# Side-chain preferences of a minibinder for gluconokinase

The surface of gluconokinase covered by this 72-residue minibinder is mostly one helix, with lysines toward one end and threonines, serines and isoleucines toward the other. Neighbouring segments form its rim.

Target sequence: MLHTQQVKVLIVMGVAGSGKTTLARALVDGSILGLAEFLDADSFHSQSNIDKMSQGLPLTDQDRLPWLKSISTKMISISTISTNVQWIILACSCLKRLYRDTLCHAVHPIESRIVYLECRQDIIVQRIQARQGHFVGLNLVQSQFDALEAPSPTSEPGTIVLDGSKPVDVLCQDLKRLFAGIQV

Starting binder: MRSKEEIKEMILDFMSKYIEDEDELDLLEEFLKEIEFDDEVYDELEEYLEDGDEESFYKISYLLRKARRRQQ

The predicted pose of the binder on its target:
Amino acid sequence: MLHTQQVKVLIVMGVAGSGKTTLARALVDGSILGLAEFLDADSFHSQSNIDKMSQGLPLTDQDRLPWLKSISTKMISISTISTNVQWIILACSCLKRLYRDTLCHAVHPIESRIVYLECRQDIIVQRIQARQGHFVGLNLVQSQFDALEAPSPTSEPGTIVLDGSKPVDVLCQDLKRLFAGIQV
Amino acid sequence: MRSKEEIKEMILDFMSKYIEDEDELDLLEEFLKEIEFDDEVYDELEEYLEDGDEESFYKISYLLRKARRRQQ
């Protein structure tokens, strides 16, 4: 590994409850793919977006585009300035192709990859209902699946699709093998 | 005609519109103190700074990453 290797971006996406944040955090904390910086897309929302969501109002594409831009600006900043980081690992729902294209295009020519945590809706509902202190309604789950434009290796080349029902440690090892080129 | 040091100060000022993390800005400032660009790259940087738009942020960032790789 060389000091001069360009940072790469991994976008871990899926609906709320899919485990995207847990997986992204585990990859960073365990240095599974190498030294990495964790970004949570939700921390980049403007106060206007936070206020709108707190009122139960859905965000529009116009609301999301500046939010996606602030995320990509941070990713470019890390890739430009950081000396040790091999990966930026972003947890972001990215339910529409427009959002994924926006992030990936904005960081080009930095290499970016999409990891989609695919999960059945009934599993998502079960997970959300089991969480203590969370107030995600079933209507929000439905709206996320209605909005989801699921990526595939065919439609969005380079996409990695993982079974989000698997334990996080298994998912980490699957990704480690894929990036190491061991898996056949 | 702007000096190389003036261009580096302009880069830091411009990038601060997009980079809000003070630790990152401190690292950028230290990097700019150490870096030497080719004359042609200084001309490109000055052109992008005159444009001063969001696309210039991406273009300047690219030139900075490229320069960092050559020095390390």
């Amino acid at each position: 590994m060389l000091h001069t290797q360009q940072v790469k971006v991994l976008i871990v996406m899926g609906v709320a409850g899919s485990g995207k944040t847990t997986l992204a955090r585990a990859l960073v904390d365990g240095s599974i793919l190498g030294l990495a910086e964790f970004l949570d897309a939700d921390s980049f929302h403007s106060q206007s977006n936070i206020d709108k969501m707190s009122q139960g109002l859905p965000l529009t594409d116009q609301d999301r585009l500046p939010w996606l831009k602030s995320i990509s600006t941070k990713m470019i900043s890390i890739s430009t300035i950081s000396t040790n980081v091999q990966w930026i690992i972003l947890a972001c729902s990215c339910l529409k192709r427009l959002y994924r294209d926006t992030l990936c295009h904005a960081v080009h020519p930095i290499e970016s990859r999409i990891v989609y945590l695919e999960c059945r809706q009934d599993i998502i509902v079960q997970r959300i209902q089991a969480r203590q202190g969370h107030f995600v309604g079933l209507n929000l789950v439905q709206s996320q699946f209605d909005a989801l434009e699921a990526p595939s290796p065919t439609s969005e080349p380079g996409t990695i699709v993982l079974d989000g029902s698997k334990p996080v440690d298994v998912l980490c090892q699957d990704l480690k093998r894929l990036f190491a080129g061991i898996q056949v | 005609m702007r000096s190389k040091e003036e261009i580096k100060e302009m880069i830091l000022d411009f990038m601060s519109k997009y980079i809000e993390d003070e630790d990152e800005l401190d690292l950028l400032e230290e990097f700019l103190k150490e870096i030497e660009f080719d004359d042609e790259v200084y001309d490109e940087l000055e052109e992008y700074l005159e444009d001063g738009d969001e696309e210039s942020f991406y273009k300047i960032s690219y030139l900075l990453r490229k320069a960092r790789r050559r020095q390390q």

All structures and binding outcomes here are computed, with no affinity measurement behind them.

Initially, the binder's fourth helix follows the target helix from Lys69 to Ile81, while its first two helices and their connecting loop flank it. Each round edits the incumbent, the best design so far. Edited residues always belong to the binder, and their contact partners to the target.

## The length of the target helix

Round 1 makes Phe57→Gln/Arg68→Asn, and predicted binding is greatly reduced. In the incumbent, Phe57 rests against Thr73 and Ile76, while Arg68 lies on Ile81 and hydrogen-bonds to the backbone of Thr80 and Ile81. The variant cannot be placed reliably. Loss of either the aromatic surface or the long hydrogen-bond donor could be responsible.

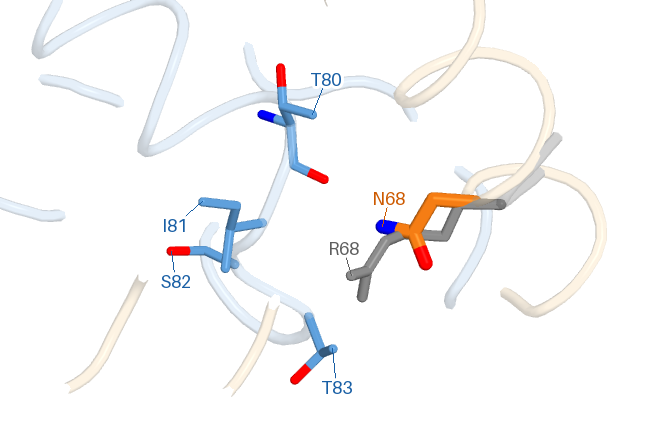
Arg68→Asn is overlaid on the earlier pose near target Thr80 and Ile81, with the old side chain gray, the new one orange and target residues blue. Each close-up shows one of several predicted models, with close polar atoms joined by dashes; only those that persist from model to model count as bonds in the text.

Round 2, Asp21→Phe/Arg65→Val/Arg69→Glu, is predicted to bind far more weakly. Asp21 ordinarily forms a salt bridge with Lys74, and Arg69 grazes Gln6. Arg65 lies across Ser79, Thr80 and Ile110, hydrogen-bonding to Thr80. No dependable complex emerges, and the edits' effects cannot be separated.

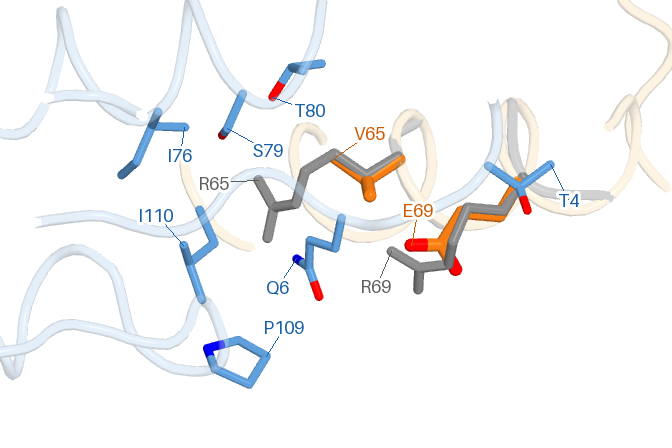
Arg65→Val/Arg69→Glu is overlaid on the earlier pose beside target Gln6, Thr80 and Ile110.

With Glu54→Leu in round 3, predicted binding is essentially unchanged. Packing against Lys69 replaces the salt bridge to it, suggesting that nonpolar contact with lysine's hydrocarbon stem can offset the lost charge pair. The edit is not kept.

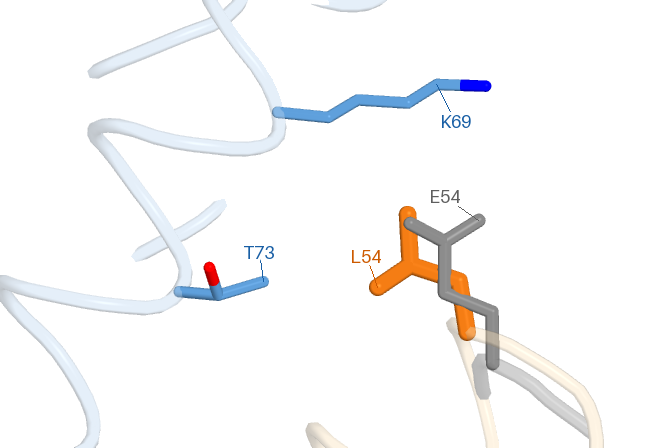
Glu54→Leu is shown with target Lys69 and Thr73.

Round 4 introduces Arg65→Leu/Arg68→Trp, and the predicted effect is strongly negative. Both arginines donate hydrogen bonds around Thr80, and the variant has no well-defined placement. Leucine cannot donate such bonds, and rigid tryptophan may be poorly shaped to do so.

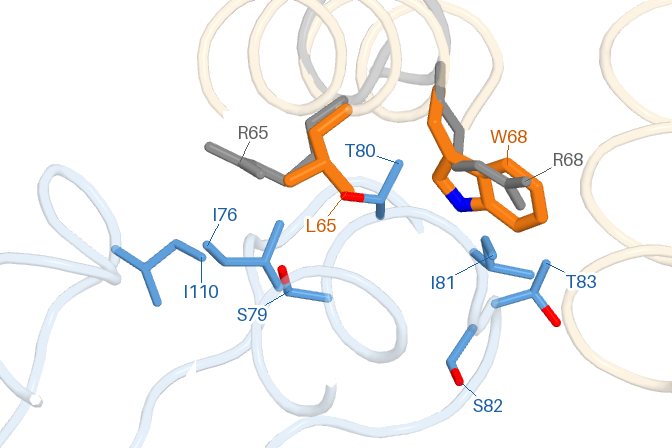
Arg65→Leu/Arg68→Trp is overlaid on the earlier pose around target Ser79, Thr80 and Ile81.

In round 5, Glu24→Gln/Glu54→Lys/Phe57→Leu sharply reduces predicted binding. The edits neutralize Glu24, which pairs with Lys74 and hydrogen-bonds to Ser77, put a like charge opposite Lys69, and remove the ring covering Thr73 and Ile76. Any of these might matter, but the modelled complex is too uncertain to say which.

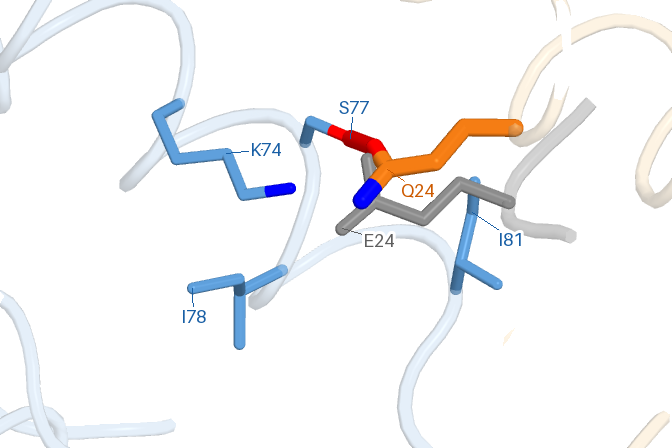
Glu24→Gln appears beside target Lys74 and Ser77.

Round 6 tests Glu54→Asp, which is predicted to bind more tightly. The shorter acid retains the Lys69 salt bridge and also nestles against that lysine. Combining what glutamate and leucine each offer separately may explain the gain. Asp54 is carried forward.

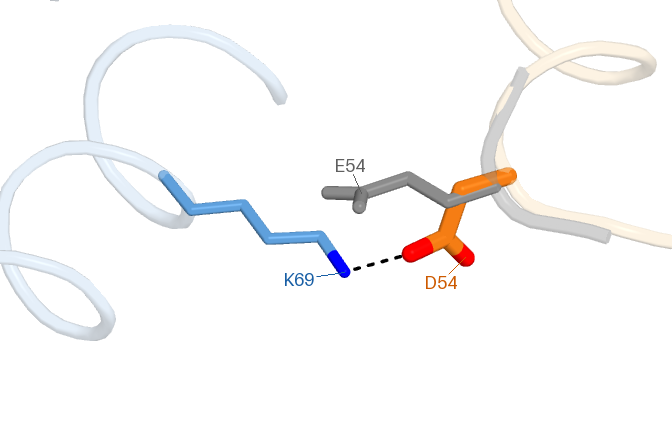
Glu54→Asp is shown opposite target Lys69.

## The rim and the end of the target helix

For Tyr58→Lys in round 7, the predicted effect is positive. Tyrosine leans on Ile76, whereas lysine reaches from the fourth helix to hydrogen-bond with the backbone of Ala106. A flexible donor seems to suit this rim better than a ring. Lys58 joins the incumbent.

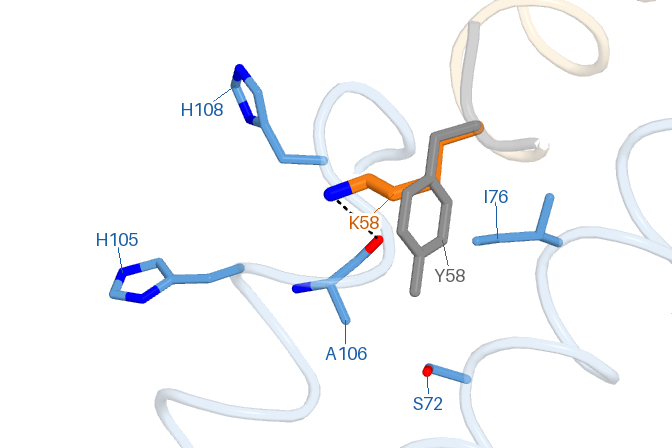
Tyr58→Lys is drawn with target Ile76, His105 and Ala106.

Round 8 combines Lys58→Arg/Leu64→Ala/Arg68→Tyr, and predicted binding falls steeply. The incumbent has Lys58 bonded to Ala106, Leu64 against Thr80, and Arg68 bonded to the backbone from Thr80 through Ser82. The variant finds no reliable arrangement, and no single edit can be blamed.

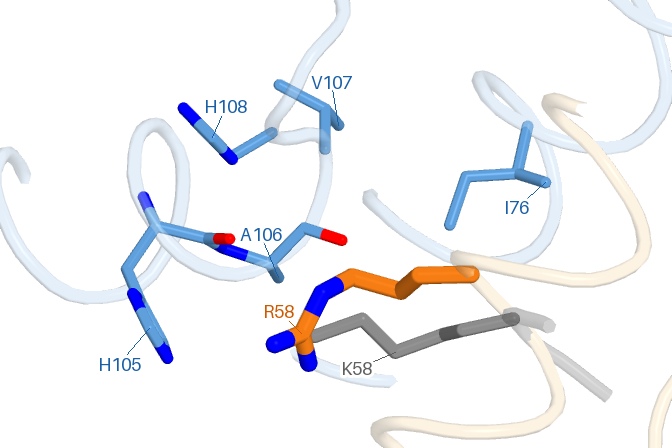
Lys58→Arg appears near target Ile76 and Ala106.

Round 9 makes Arg68→Leu alone and is predicted to bind much more weakly. Again the binder cannot be positioned with confidence. Backbone carbonyls at a helix end lack their usual partners, so the likely cause is leucine's inability to supply the hydrogen bonds that arginine offers there.

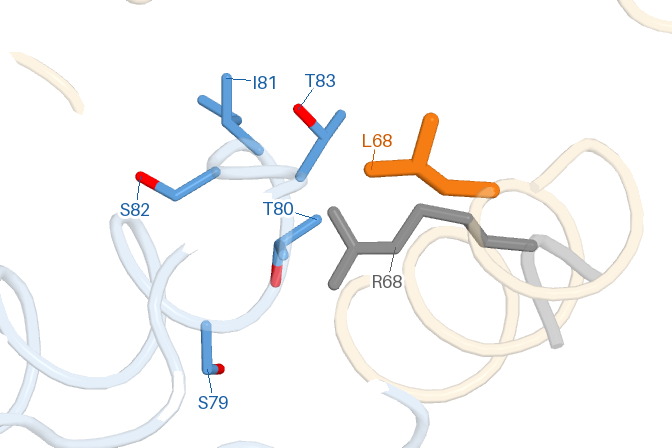
Arg68→Leu is shown beside target Thr80, Ile81 and Ser82.

Leu64→Ile, in round 10, improves predicted binding. Both isomers sit against Thr80, but other contacts shift. Binder Phe31 gains Ile81 and Thr83, while Ile19 and Leu27 lose their packing on Ile81 and Arg68 loses its bond to that residue's backbone. The different branching may reseat the helices, although these mixed changes do not clearly explain the gain. Ile64 is retained.

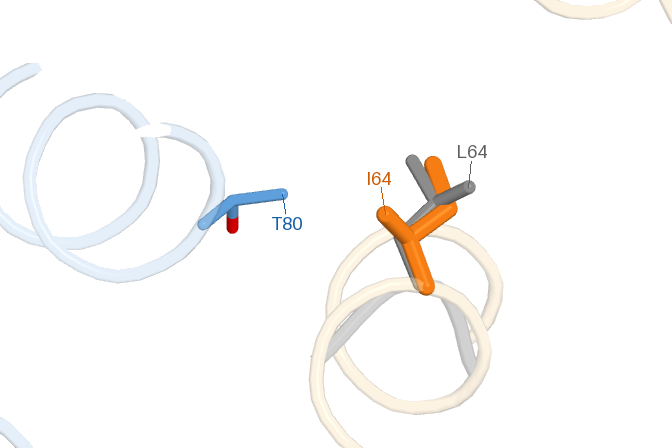
Leu64→Ile is drawn against target Thr80.

## The patch around target Ile81 and its margins

Round 11 brings Glu24→Leu/Leu27→Gln to the second helix, with a positive predicted effect. Position 24 gives up its Lys74 salt bridge and Ser77 hydrogen bond, and now lies against Ser77 as well as Ile81. Gln27, like the leucine before it, only skims the target. Binder Asp21 regains a bridge to Lys74, while Phe31 loses its contacts. Nonpolar cover may suit this patch when another acid serves the lysine, but neither edit is isolated. Both are kept.

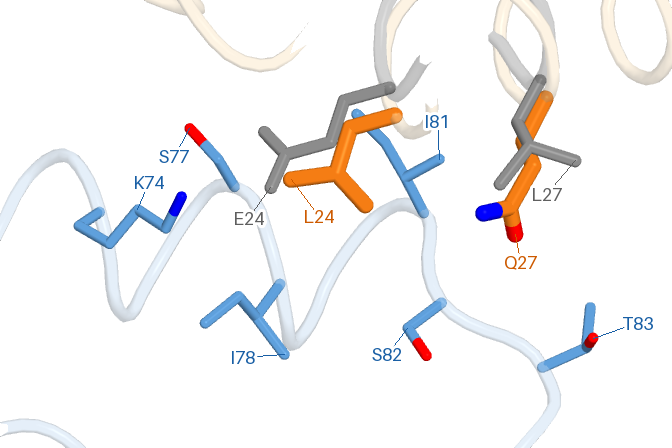
Glu24→Leu/Leu27→Gln is shown with target Lys74, Ser77 and Ile81.

In round 12, Ile64→Thr is predicted to bind far more weakly. Threonine still meets Thr80, and binder Leu24 slips off Ser77, a modest change for so large an effect. Since leucine and isoleucine are both accommodated, the position probably needs hydrophobic bulk that threonine's similar branching cannot replace.

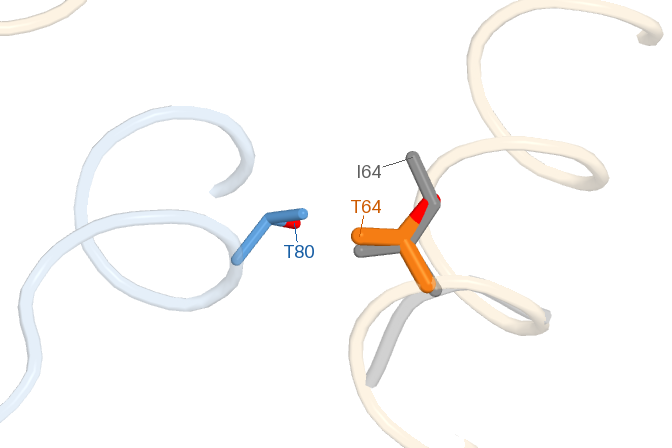
Ile64→Thr appears next to target Thr80.

Round 13, Arg69→Ala, leaves predicted binding about level. Arginine touches Gln6 near the target's N-terminus, whereas alanine has no lasting partner, so this peripheral contact appears dispensable. The incumbent keeps Arg69.

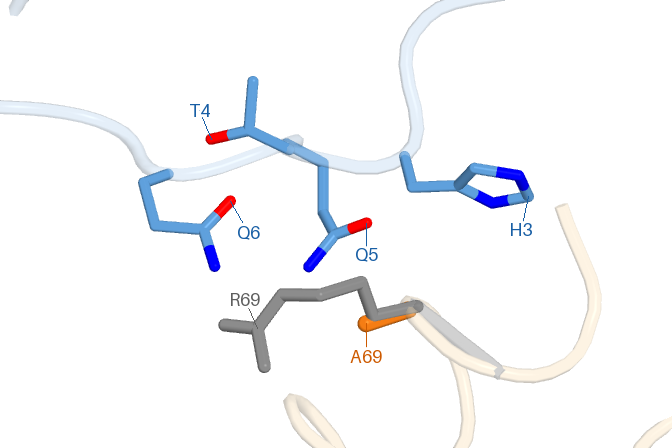
Arg69→Ala is drawn with target His3 through Gln6.

Round 14 applies Ile19→Val/Phe31→Leu/Arg68→Lys, and predicted binding is improved. In the binder's loop, Val19 keeps Ile81 but loses Ser77, as does Leu24. Leu31 brushes Thr80 and Ile81, where phenylalanine has no persistent contact. Lys68 preserves the backbone hydrogen bonds to Thr80 and Ser82, suggesting that either long cation can serve. The contacts reveal no clear source of the gain, and all three edits pass into the incumbent.

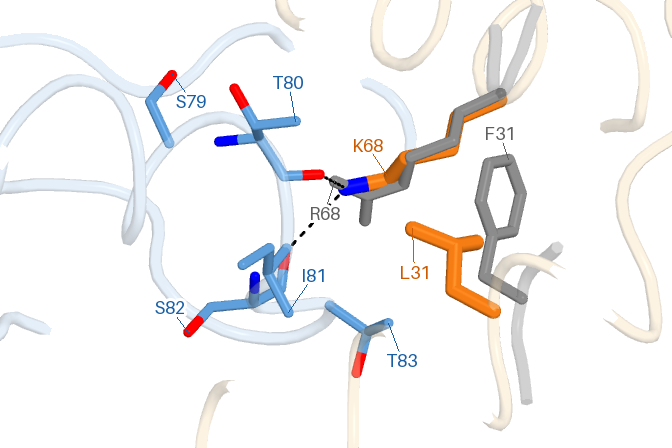
Phe31→Leu/Arg68→Lys is shown around target Thr80, Ile81 and Ser82.

With the reversal Val19→Ile in round 15, the predicted effect is roughly neutral. Contact moves from Ile81 to Ser77, apparently an even exchange. This points to position 31, position 68 or both as the source of the previous gain. Val19 stays.

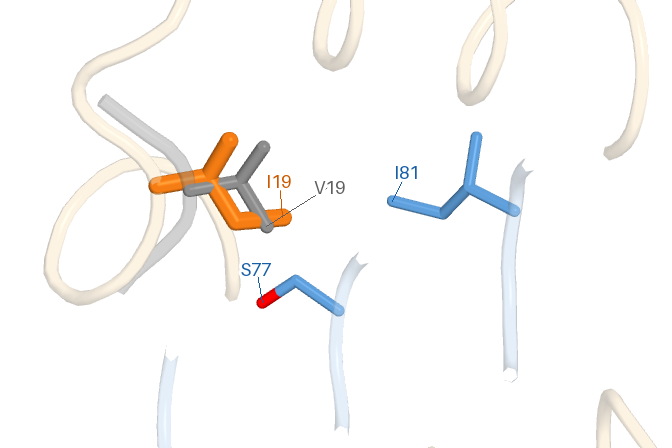
Val19→Ile appears with target Ser77 and Ile81.

## The face from target Thr73 to Thr80

Round 16 makes Ser61→Arg/Lys68→Arg, and predicted binding is severely reduced. In the incumbent, Ser61 abuts Thr80 and Lys68 bonds to the nearby backbone; the variant yields no trustworthy complex. Because earlier incumbents accommodate Arg68, crowding at position 61 is the likelier cause, though that edit is not tested alone.

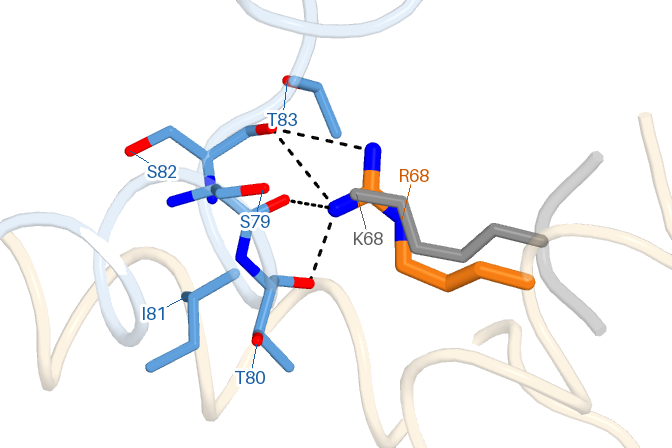
Lys68→Arg is drawn near target Thr80 and Ser82.

Round 17, Val19→Ile/Phe57→Met/Arg69→Lys, is predicted to bind more weakly. Ile19 again trades Ile81 for Ser77, Met57 holds Ile76 but loses Thr73, and Lys69 scarcely reaches Gln6. Earlier neutral results at positions 19 and 69 suggest, without proving it, that the loss of the broad ring is responsible.

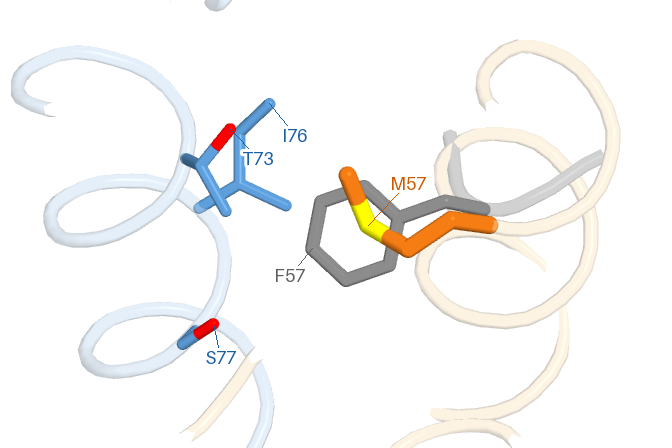
Phe57→Met is shown against target Thr73 and Ile76.

After Ser61→Ala in round 18, predicted binding is much the same. Alanine also fits against Thr80, although binder Lys58 no longer rests on Ala106. Small size seems to matter more here than the hydroxyl. Ser61 remains.

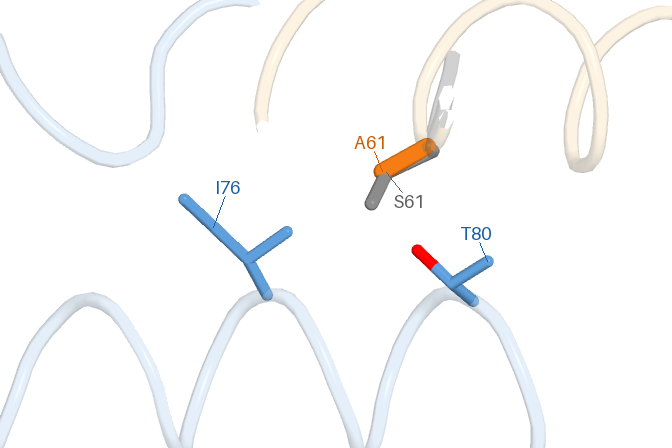
Ser61→Ala appears beside target Ile76 and Thr80.

## The interface as a whole

The best design is the incumbent from round 14, which is predicted to bind far more tightly than the start and has a confidently modelled interface. It carries Ile19→Val/Glu24→Leu/Leu27→Gln/Phe31→Leu/Glu54→Asp/Tyr58→Lys/Leu64→Ile/Arg68→Lys.

Final binder: MRSKEEIKEMILDFMSKYVEDEDLLDQLEELLKEIEFDDEVYDELEEYLEDGDDESFKKISYLIRKAKRRQQ

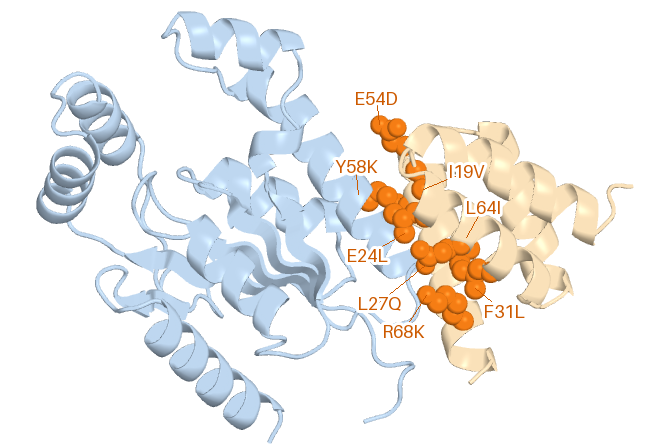
The final complex shows the target in pale blue and the binder in pale orange, with side chains that differ from the start as orange spheres.

The predictions favor a binder whose fourth helix surrounds target Thr80. This calls for a small residue at 61, a bulky aliphatic one at 64, preferably isoleucine, and lysine or arginine at 68 to hydrogen-bond with the backbone at the helix end. Binder Arg65, also at Thr80, and Phe57, over Thr73 and Ile76, appear worth keeping, although the evidence comes only from combined edits.

Around that core, the predictions favor aspartates at 54 and 21 facing target Lys69 and Lys74, lysine at 58 toward Ala106, and aliphatic residues at 19, 24 and 28 over Ile81. Position 69 appears tolerant. They argue against a nonpolar side chain at 68 or a small polar one at 64 and, less certainly, against bulk at 61 or loss of the ring at 57.